Researcher: How does an antibody grip a surface where charged side chains surround a patch of small, nonpolar ones? That is the problem at this site on a PadR family transcriptional regulator from Actinomycetes.

The target sequence is: MTKQRRSREGLARFGEPGALVLLALSDGPKHGYAITADVKEQTGMQLGPGTLYGSLSKLVDRGLIVALPSEERRRPYEITPAGREALAAHLESWSRVVSTGGRRLGWA

The starting antibody Fv is: VH: EVQLQQSGAELVRPGASVKLSCTTSGFDINFSIIHWVKQRPEQGLEWIGRLFVEYNYLKYDPKFQGKATITVDTSSNTAYLHLSSLTSEDTAVYYCDGELPRGHPYYWGPGTSVTVSS VL: DIVMTQSPSSLTVTTGEKVTMTCKSSQSFYSSGSTYSYITWYQQKPGQSPKLLIYWVSNRASGVPDRFTGSGSGTDFTLSISGVQAEDLAVYYCQNQYGPVHTFGAGTKLELK

A model of the two together, with the target as the first chain:
């Protein structure tokens, strides 16, 4: 078997920039600065500009977000239904990691 | 060129199981979402569920929980629908539907007819 | 579960007439400030697989004639065919693509006199 599904082994995806962008867009369209601000506010993580726009490009190519028409210098993005499903998959993986980690650390 | 090919018609007995196949070409199945849809004779479309292949992320309509199982073999670009404990209610055409990245294309296979009779 | 209610269940028309059919969802799709409603329409001609017709309410799929027009917002969505042709004889289904379950409406059957 040469292929391996990574969702059960999602530790490699913990904190993945693309997933954080999807999280930021899950409650409405945002332009790049607003995405960075939301990720920092909600998770404490800082996305640098290169990482942010690299992630946006990949997510658009994968059909997980769409670019909306620019308003002046700002281009907002919106999560697609496929993007919501990808985010849900990440959340389920993160939940298993947190549950397992919490048990092993003696959380409730 | 995107194509979905489905396995041939099945005539099966009540209580048996069947495994239907959907072989894809013209795209990387790993970056697709494969849906399965049921259509009973002269009736509407029923969404069974989907597999977001990259994440191995499955969702089913609750009424198909325990009846249907969706799997994929990415090395052969083939998705499968397994139907268990067949009854006359399972007599239908079963379609696979490939949801691809970007451009919102939904590509339907030709369907596989399953007839459950004693 | 989101329920998609299509009406009418069938229409009988003559070639050249304008046809309108509706699809109503049990829940709104504009939660969380979404710009798009993810309602998709399919056409299924007799003996054929469904084909994508309109995606995200109003966007025609490649190769779909401009006589097909999708519209709507909130919970109410409409498919219109201006100048129905013989080849439009089909059942038309709407589908929600929000949430975890992608439910279909029961369909509207278009017949010609």
């Amino acid at each position: 078997m040469t292929k391996q599904r990574r969702s059960r082994e999602g530790l490699a995806r913990f904190g993945e920039p693309g997933a954080l962008v999807l999280l930021a867009l899950s409650d409405g369209p945002k332009h790049g600065y607003a995405i960075t601000a939301d990720v920092k506010e909600q998770t404490g993580m800082q996305l640098g500009p290169g990482t942010l726009y690299g992630s946006l490009s990949k997510l658009v190519d994968r059909g997980l977000i769409v670019a909306l028409p620019s308003e002046e210098r700002r281009r907002p993005y919106e999560i697609t239904p496929a993007g919501r499903e990808a985010l849900a998959a990440h959340l389920e993986s993160w939940s298993r990691v947190v549950s397992t980690g919490g048990r092993r650390l003696g959380w409730a | 060129e995107v194509q979905l090919q489905q396995s041939g018609a099945e005539l099966v007995r009540p209580g048996a199981s069947v495994k239907l196949s959907c072989t894809t070409s013209g795209f990387d199945i790993n970056f697709s979402i494969i849906h399965w849809v049921k259509q009973r004779p002269e009736q509407g479309l029923e969404w069974i569920g989907r597999l977001f292949v990259e994440y191995n992320y499955l969702k089913y309509d609750p009424k198909f929980q325990g009846k249907a199982t969706i799997t994929v073999d990415t090395s052969s670009n083939t998705a499968y629908l397994h139907l268990s404990s067949l009854t006359s209610e399972d007599t239908a055409v079963y379609y696979c539907d490939g949801e691809l990245p970007r451009g919102h294309p939904y590509y339907w296979g030709p369907g596989t007819s399953v007839t459950v009779s004693s | 579960d989101i329920v998609m209610t299509q009406s009418p269940s069938s229409l009988t028309v003559t070639t050249g007439e304008k046809v309108t059919m509706t699809c109503k969802s049990s829940q709104s799709f504009y939660s969380s400030g979404s710009t798009y409603s993810y309602i998709t329409w399919y056409q299924q001609k007799p003996g054929q697989s469904p084909k994508l017709l309109i995606y995200w309410v109003s966007n025609r799929a490649s190769g779909v004639p401009d006589r097909f027009t999708g519209s709507g917002s909130g919970t109410d969505f409409t498919l219109s065919i201006s100048g129905v042709q013989a080849e439009d004889l089909a059942v038309y289904y709407c589908q929600n693509q929000y949430g975890p379950v992608h439910t279909f409406g029961a369909g509207t059957k278009l017949e010609l006199k």

Modeller: All structures and binding outcomes here are computed, not measured. Numbering is sequential along each chain. Initially, heavy-chain Phe52, Tyr55 and Tyr57 cover an alanine-rich target helix, heavy-chain salt bridges reach target Asp61, Arg62 and Glu85, and a light-chain loop hydrogen-bonds to target Glu78. Each trial is compared with the best design so far, the reference.

Researcher: Is heavy-chain R102K with light-chain G99S harmful or helpful to the complex?

Modeller: Helpful, by prediction, and both substitutions enter the reference. Heavy-chain Lys102 keeps the arginine's packing and salt bridge with target Asp61, while light-chain position 99 has no stable contact before or after. The contacts don't explain the gain.

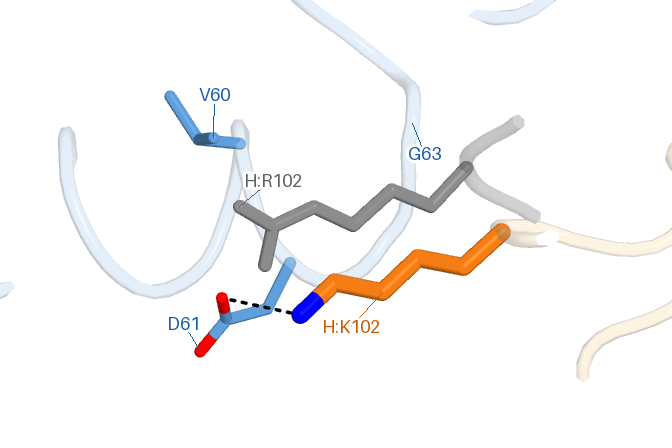
Heavy-chain R102K near target Asp61, with the old side chain gray, the new orange and target residues blue. Dashes in these pictures mark polar contacts in a single prediction; the text follows the consensus of the predictions, so the two can differ.

Researcher: Does heavy-chain Y55Q with light-chain Y38L and P100R weaken binding, as my colleague thinks?

Modeller: Yes, predicted binding is far poorer. In the reference, heavy-chain Tyr55 covers target Ala86, Ala89 and His90, light-chain Tyr38 hydrogen-bonds to target Glu78 and Ile79, and light-chain Pro100 grazes target Glu85. Losing two aromatic rings may be costly, but the variant cannot be placed reliably.

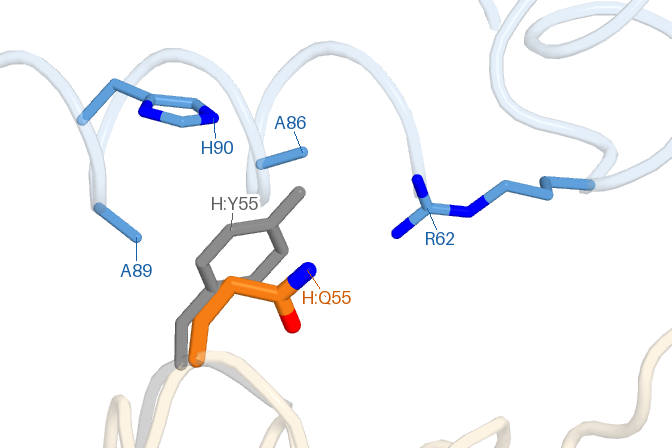
Heavy-chain Y55Q, overlaid on the reference pose near target Ala86, Ala89 and His90.

Researcher: How do heavy-chain F52Y and P101L affect recognition?

Modeller: Predicted recognition suffers. Heavy-chain Tyr52 still meets target Glu85 and Ala86 but loses Leu64, perhaps because a hydroxyl suits that nonpolar spot poorly. Heavy-chain Leu101 only brushes target Arg62 and nearby residues, where proline rests against Arg62. Either substitution could be responsible.

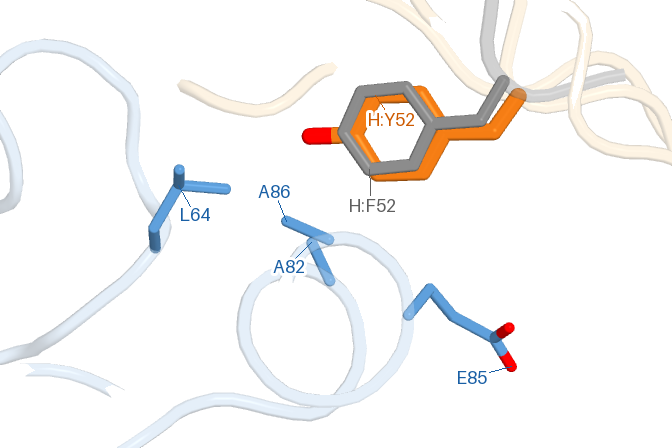
Heavy-chain F52Y among target Leu64, Glu85 and Ala86.

Researcher: Would you keep or drop heavy-chain E54D with light-chain Q97I?

Modeller: Either way; computed binding hardly shifts, so the reference stays. The shorter heavy-chain Asp54 still forms the salt bridge with target Arg62, and light-chain position 97 still just grazes target Pro81.

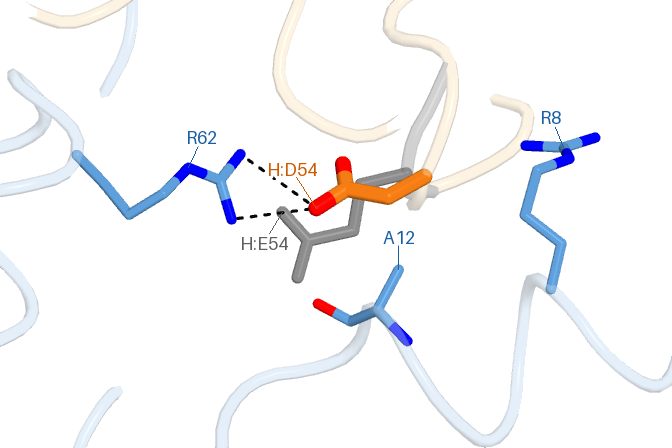
Heavy-chain E54D near target Arg8 and Arg62, with the old binder overlaid on the new pose.

Researcher: Is binding gained or reduced with heavy-chain F52R, Y57F and P101R?

Modeller: Greatly reduced, by prediction, with no dependable placement. In the reference, heavy-chain Phe52 lies against target Leu64, Glu85 and Ala86, and heavy-chain Tyr57 against target Ala88 and Ala89. Plausibly, one new arginine brings charge into nonpolar packing, while the one replacing proline repels target Arg62.

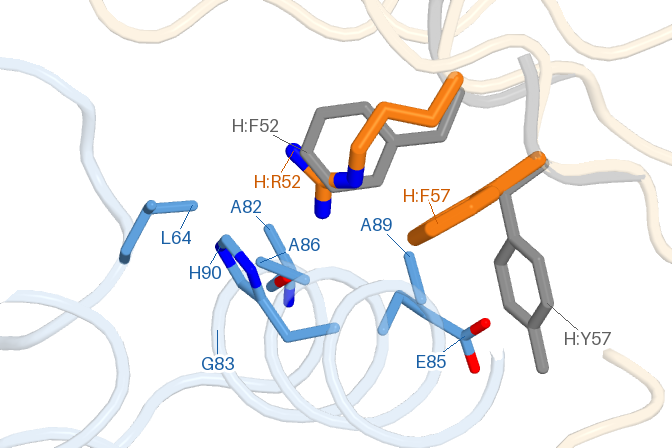
Heavy-chain F52R and Y57F, overlaid on the reference pose near target Leu64, Glu85 and Ala89.

Researcher: Do light-chain Y38I and Y98E leave affinity intact?

Modeller: No, predicted affinity drops sharply, and the new contacts are uncertain. Isoleucine cannot reproduce the hydrogen bonds from light-chain Tyr38 to target Glu78 and the Ile79 backbone. Light-chain Tyr98 only skims target Arg84, but its replacement may matter too.

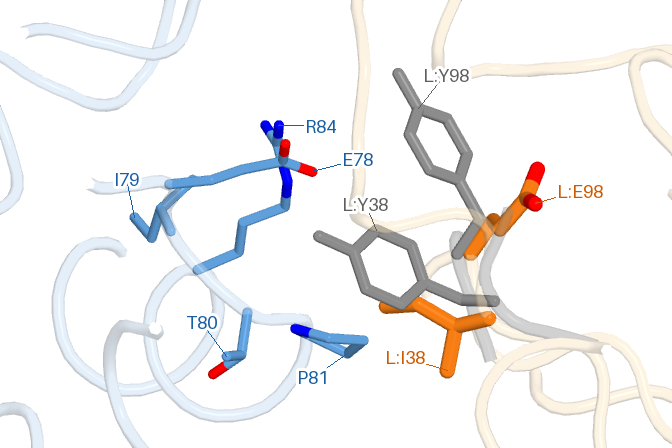
Light-chain Y38I and Y98E, overlaid on the reference pose near target Glu78, Pro81 and Arg84.

Researcher: Are heavy-chain Y55W and Y57W harmful or helpful?

Modeller: Very harmful in the prediction, which finds no convincing arrangement. The tyrosines lie along target Ala86, Ala88, Ala89 and His90. Tryptophans may be too bulky there; aromatic character alone seems insufficient.

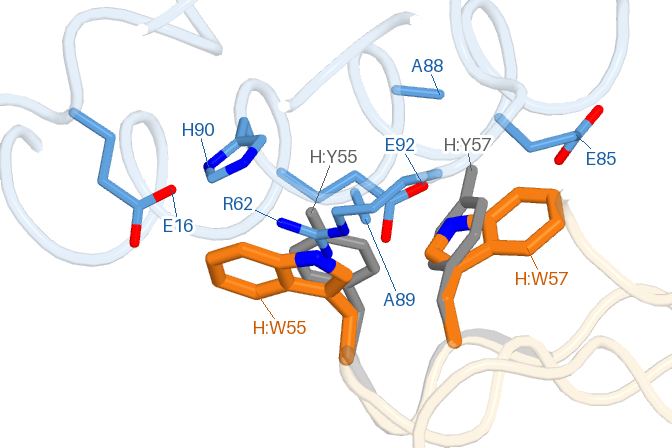
Heavy-chain Y55W and Y57W, overlaid on the reference pose near target Ala88, Ala89 and His90.

Researcher: My colleague thinks heavy-chain R50K and Y55Q with light-chain T35W weaken binding. Is that true?

Modeller: Yes, modelled binding is far weaker. Three reference contacts are at stake: the heavy-chain Arg50 salt bridge to target Glu85, heavy-chain Tyr55 against the helix, and light-chain Thr35 hydrogen bonds to target Glu78. The variant's structure is unreliable, and the effects cannot be separated.

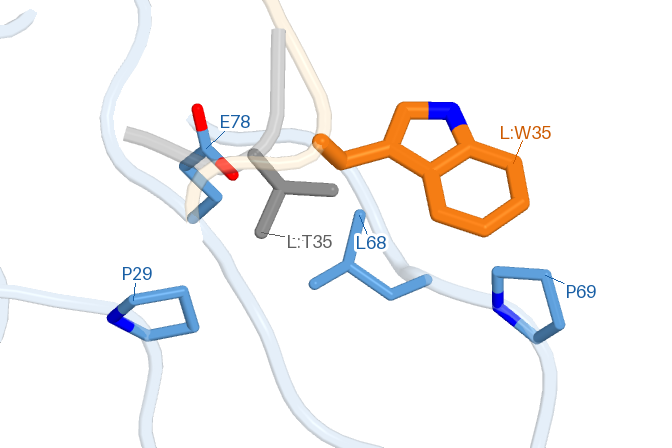
Light-chain T35W, overlaid on the reference pose near target Leu68 and Glu78.

Researcher: What does heavy-chain P101I with light-chain W56F and Q97M do to recognition?

Modeller: It is predicted to suffer. The binder shifts: heavy-chain position 101 trades target Arg62 for Gly63 and Ala82, and the smaller light-chain Phe56 trades target Val66 and Thr80 for Pro81. Light-chain Met97 makes no lasting contact. New packing appears elsewhere, but may not offset the lost salt bridge from heavy-chain Lys102 to target Asp61.

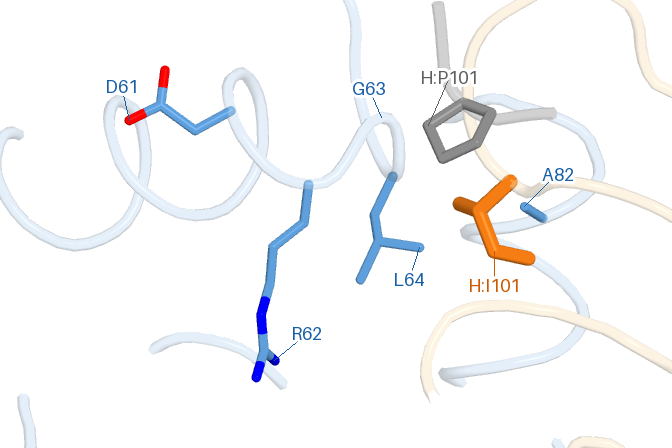
Heavy-chain P101I near target Arg62, Gly63 and Ala82.

Researcher: Is binding gained or reduced with heavy-chain F31P and Y55N?

Modeller: Much reduced, as computed, with no trustworthy pose. Heavy-chain Phe31 rests on target Arg62 in the reference, and heavy-chain Tyr55 on the helix. The smaller replacements probably cannot cover those surfaces.

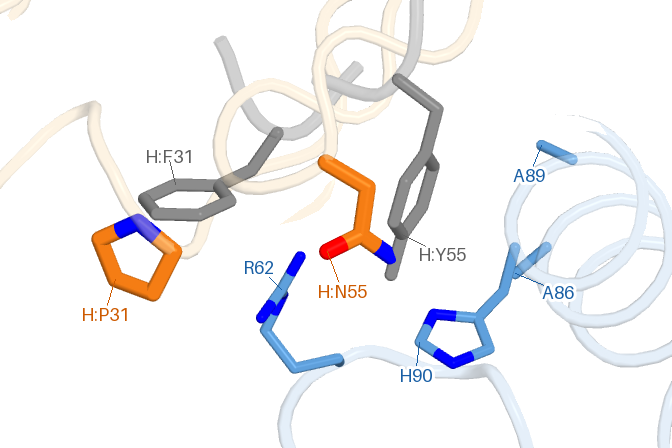
Heavy-chain Y55N and F31P with target Arg62, Ala86, Ala89 and His90.

Researcher: Does heavy-chain P101H with light-chain T35E leave affinity intact?

Modeller: No, expected affinity drops. Heavy-chain His101 adds packing against target Asp61 and a backbone hydrogen bond with target Gly63, but the binder moves and heavy-chain Lys102 loses its salt bridge. Light-chain Glu35 gives up threonine's contacts with target Leu68 and Glu78, possibly through repulsion between the glutamates.

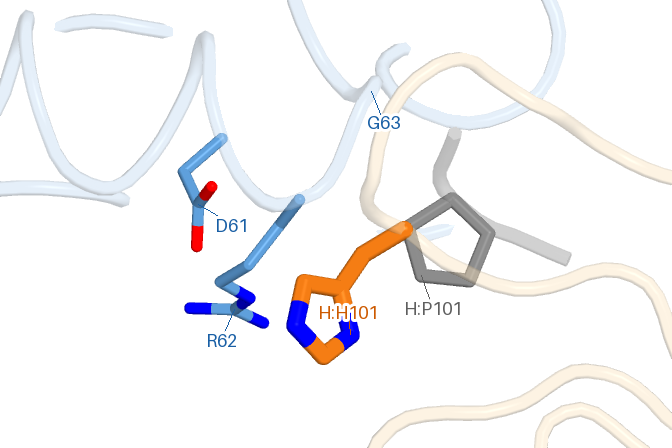
Heavy-chain P101H beside target Asp61, Arg62 and Gly63.

Researcher: Would you keep or drop light-chain Y36I and Q97T?

Modeller: Keep them; predicted binding improves, making this the reference. Light-chain Ile36 lies against target Glu78, replacing tyrosine's backbone hydrogen bond there and its packing with target Val66 and Leu68. Light-chain Thr35 also leaves target Leu68, and light-chain Thr97 still grazes target Pro81. These contacts offer no clear reason for the gain.

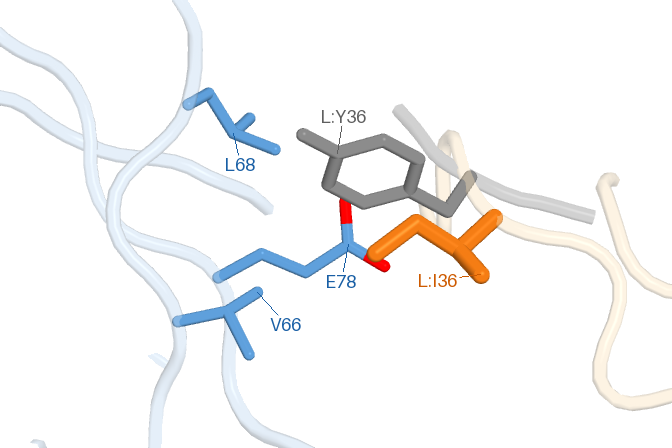
Light-chain Y36I near target Val66, Leu68 and Glu78.

Researcher: Are heavy-chain V53I and N56D with light-chain S31N harmful or helpful?

Modeller: Neither; the prediction is roughly neutral, and the reference stands. None of these positions holds a target contact before or after, although heavy-chain Tyr57 gains packing against target Glu85.

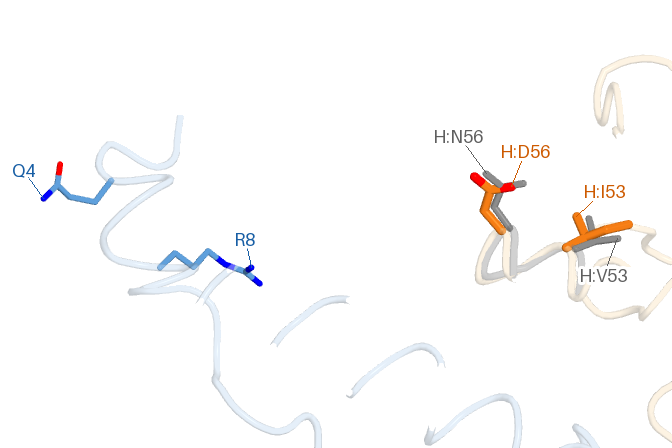
Heavy-chain N56D and V53I with target Gln4 and Arg8.

Researcher: Do heavy-chain V53I and N56D alone weaken binding, as my colleague thinks?

Modeller: No, predicted binding is comparable, leaving the reference unchanged. Neither position engages the target steadily, and a new hydrogen bond from light-chain Tyr98 to target Arg84 brings no evident benefit.

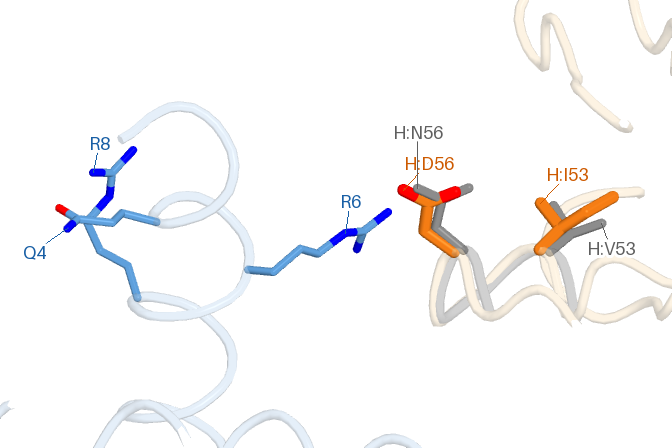
Heavy-chain N56D and V53I with target Gln4, Arg6 and Arg8.

Researcher: How do light-chain S34H, T35H and Y38M affect recognition?

Modeller: Modelled recognition suffers badly. The pose changes, and light-chain His34 loses serine's hydrogen bond to target Glu78. Light-chain His35 still bonds to that glutamate but loses the backbone bond, while light-chain Met38 preserves tyrosine's packing against target Pro81. The larger histidines may disrupt the loop's fit around the carboxylate.

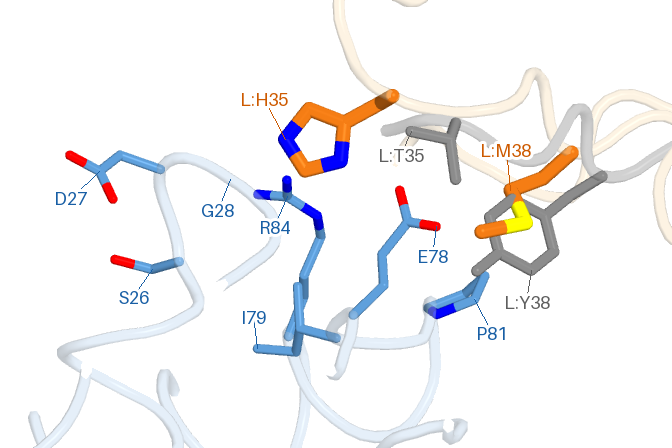
Light-chain T35H and Y38M near target Asp27, Glu78 and Pro81.

Researcher: Is binding gained or reduced with heavy-chain N56D plus light-chain F29L and S31N?

Modeller: Gained, by prediction, and all three enter the reference. Unlike the serine, light-chain Asn31 hydrogen-bonds to target Glu78, Arg84 and the Ile79 backbone. Light-chain Tyr38 regains its bond to target Glu78, while light-chain Thr35 loses its own. The other substituted positions make no stable contact. Since S31N makes none of these bonds alongside heavy-chain V53I and N56D, light-chain Leu29 may help position the loop, though no trial isolates it.

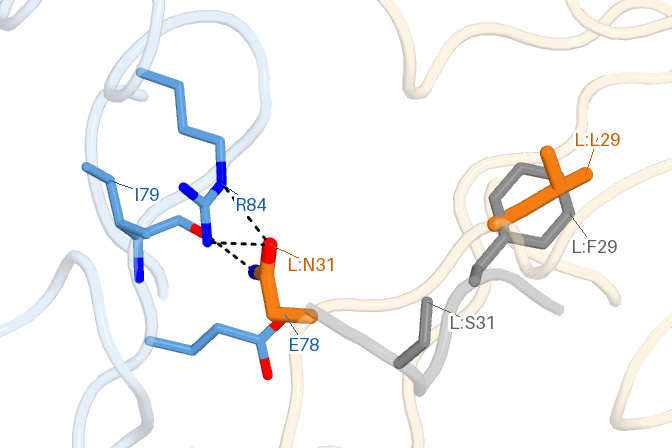
Light-chain S31N and F29L near target Glu78, Ile79 and Arg84, with the old binder overlaid on the new pose.

Researcher: Which design is best overall?

Modeller: This last one, predicted to bind far better than the start, with a confidently modelled interface. It carries heavy-chain N56D and R102K, and light-chain F29L, S31N, Y36I, Q97T and G99S.

Its sequence is: VH: EVQLQQSGAELVRPGASVKLSCTTSGFDINFSIIHWVKQRPEQGLEWIGRLFVEYDYLKYDPKFQGKATITVDTSSNTAYLHLSSLTSEDTAVYYCDGELPKGHPYYWGPGTSVTVSS VL: DIVMTQSPSSLTVTTGEKVTMTCKSSQSLYNSGSTISYITWYQQKPGQSPKLLIYWVSNRASGVPDRFTGSGSGTDFTLSISGVQAEDLAVYYCQNTYSPVHTFGAGTKLELK

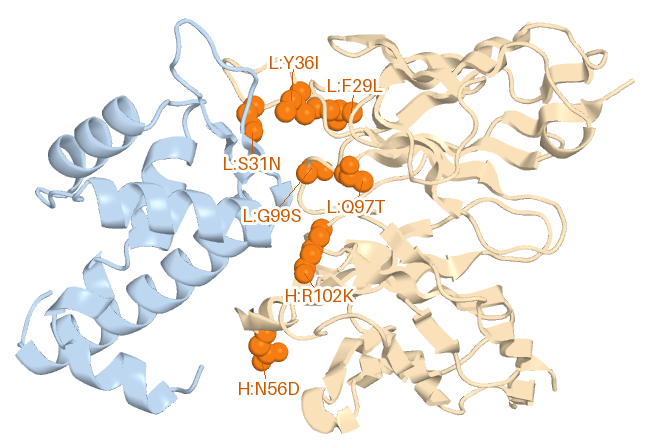
The final complex, with the target pale blue, the binder pale orange and substituted side chains as orange spheres.

Researcher: What does this target want from a binder?

Modeller: The predictions favor aromatic packing bordered by matched charges. Heavy-chain Phe52, Tyr55 and Tyr57 cover the alanine-rich helix, while heavy-chain Arg50 pairs with target Glu85. Target Arg62 takes an acid at heavy-chain position 54, plus packing from heavy-chain Phe31 and Pro101. Target Glu78 favors neutral hydrogen-bond donors, here light-chain Asn31, Ser34 and Tyr38, with light-chain Ile36 and Trp56 covering target Leu68 and Val66 nearby.

They disfavor replacing heavy-chain Phe52, Tyr55 or Pro101, or light-chain Tyr38, and putting bulky or acidic residues at light-chain position 35. Those substitutions all come in combinations, so each individual warning remains an inference.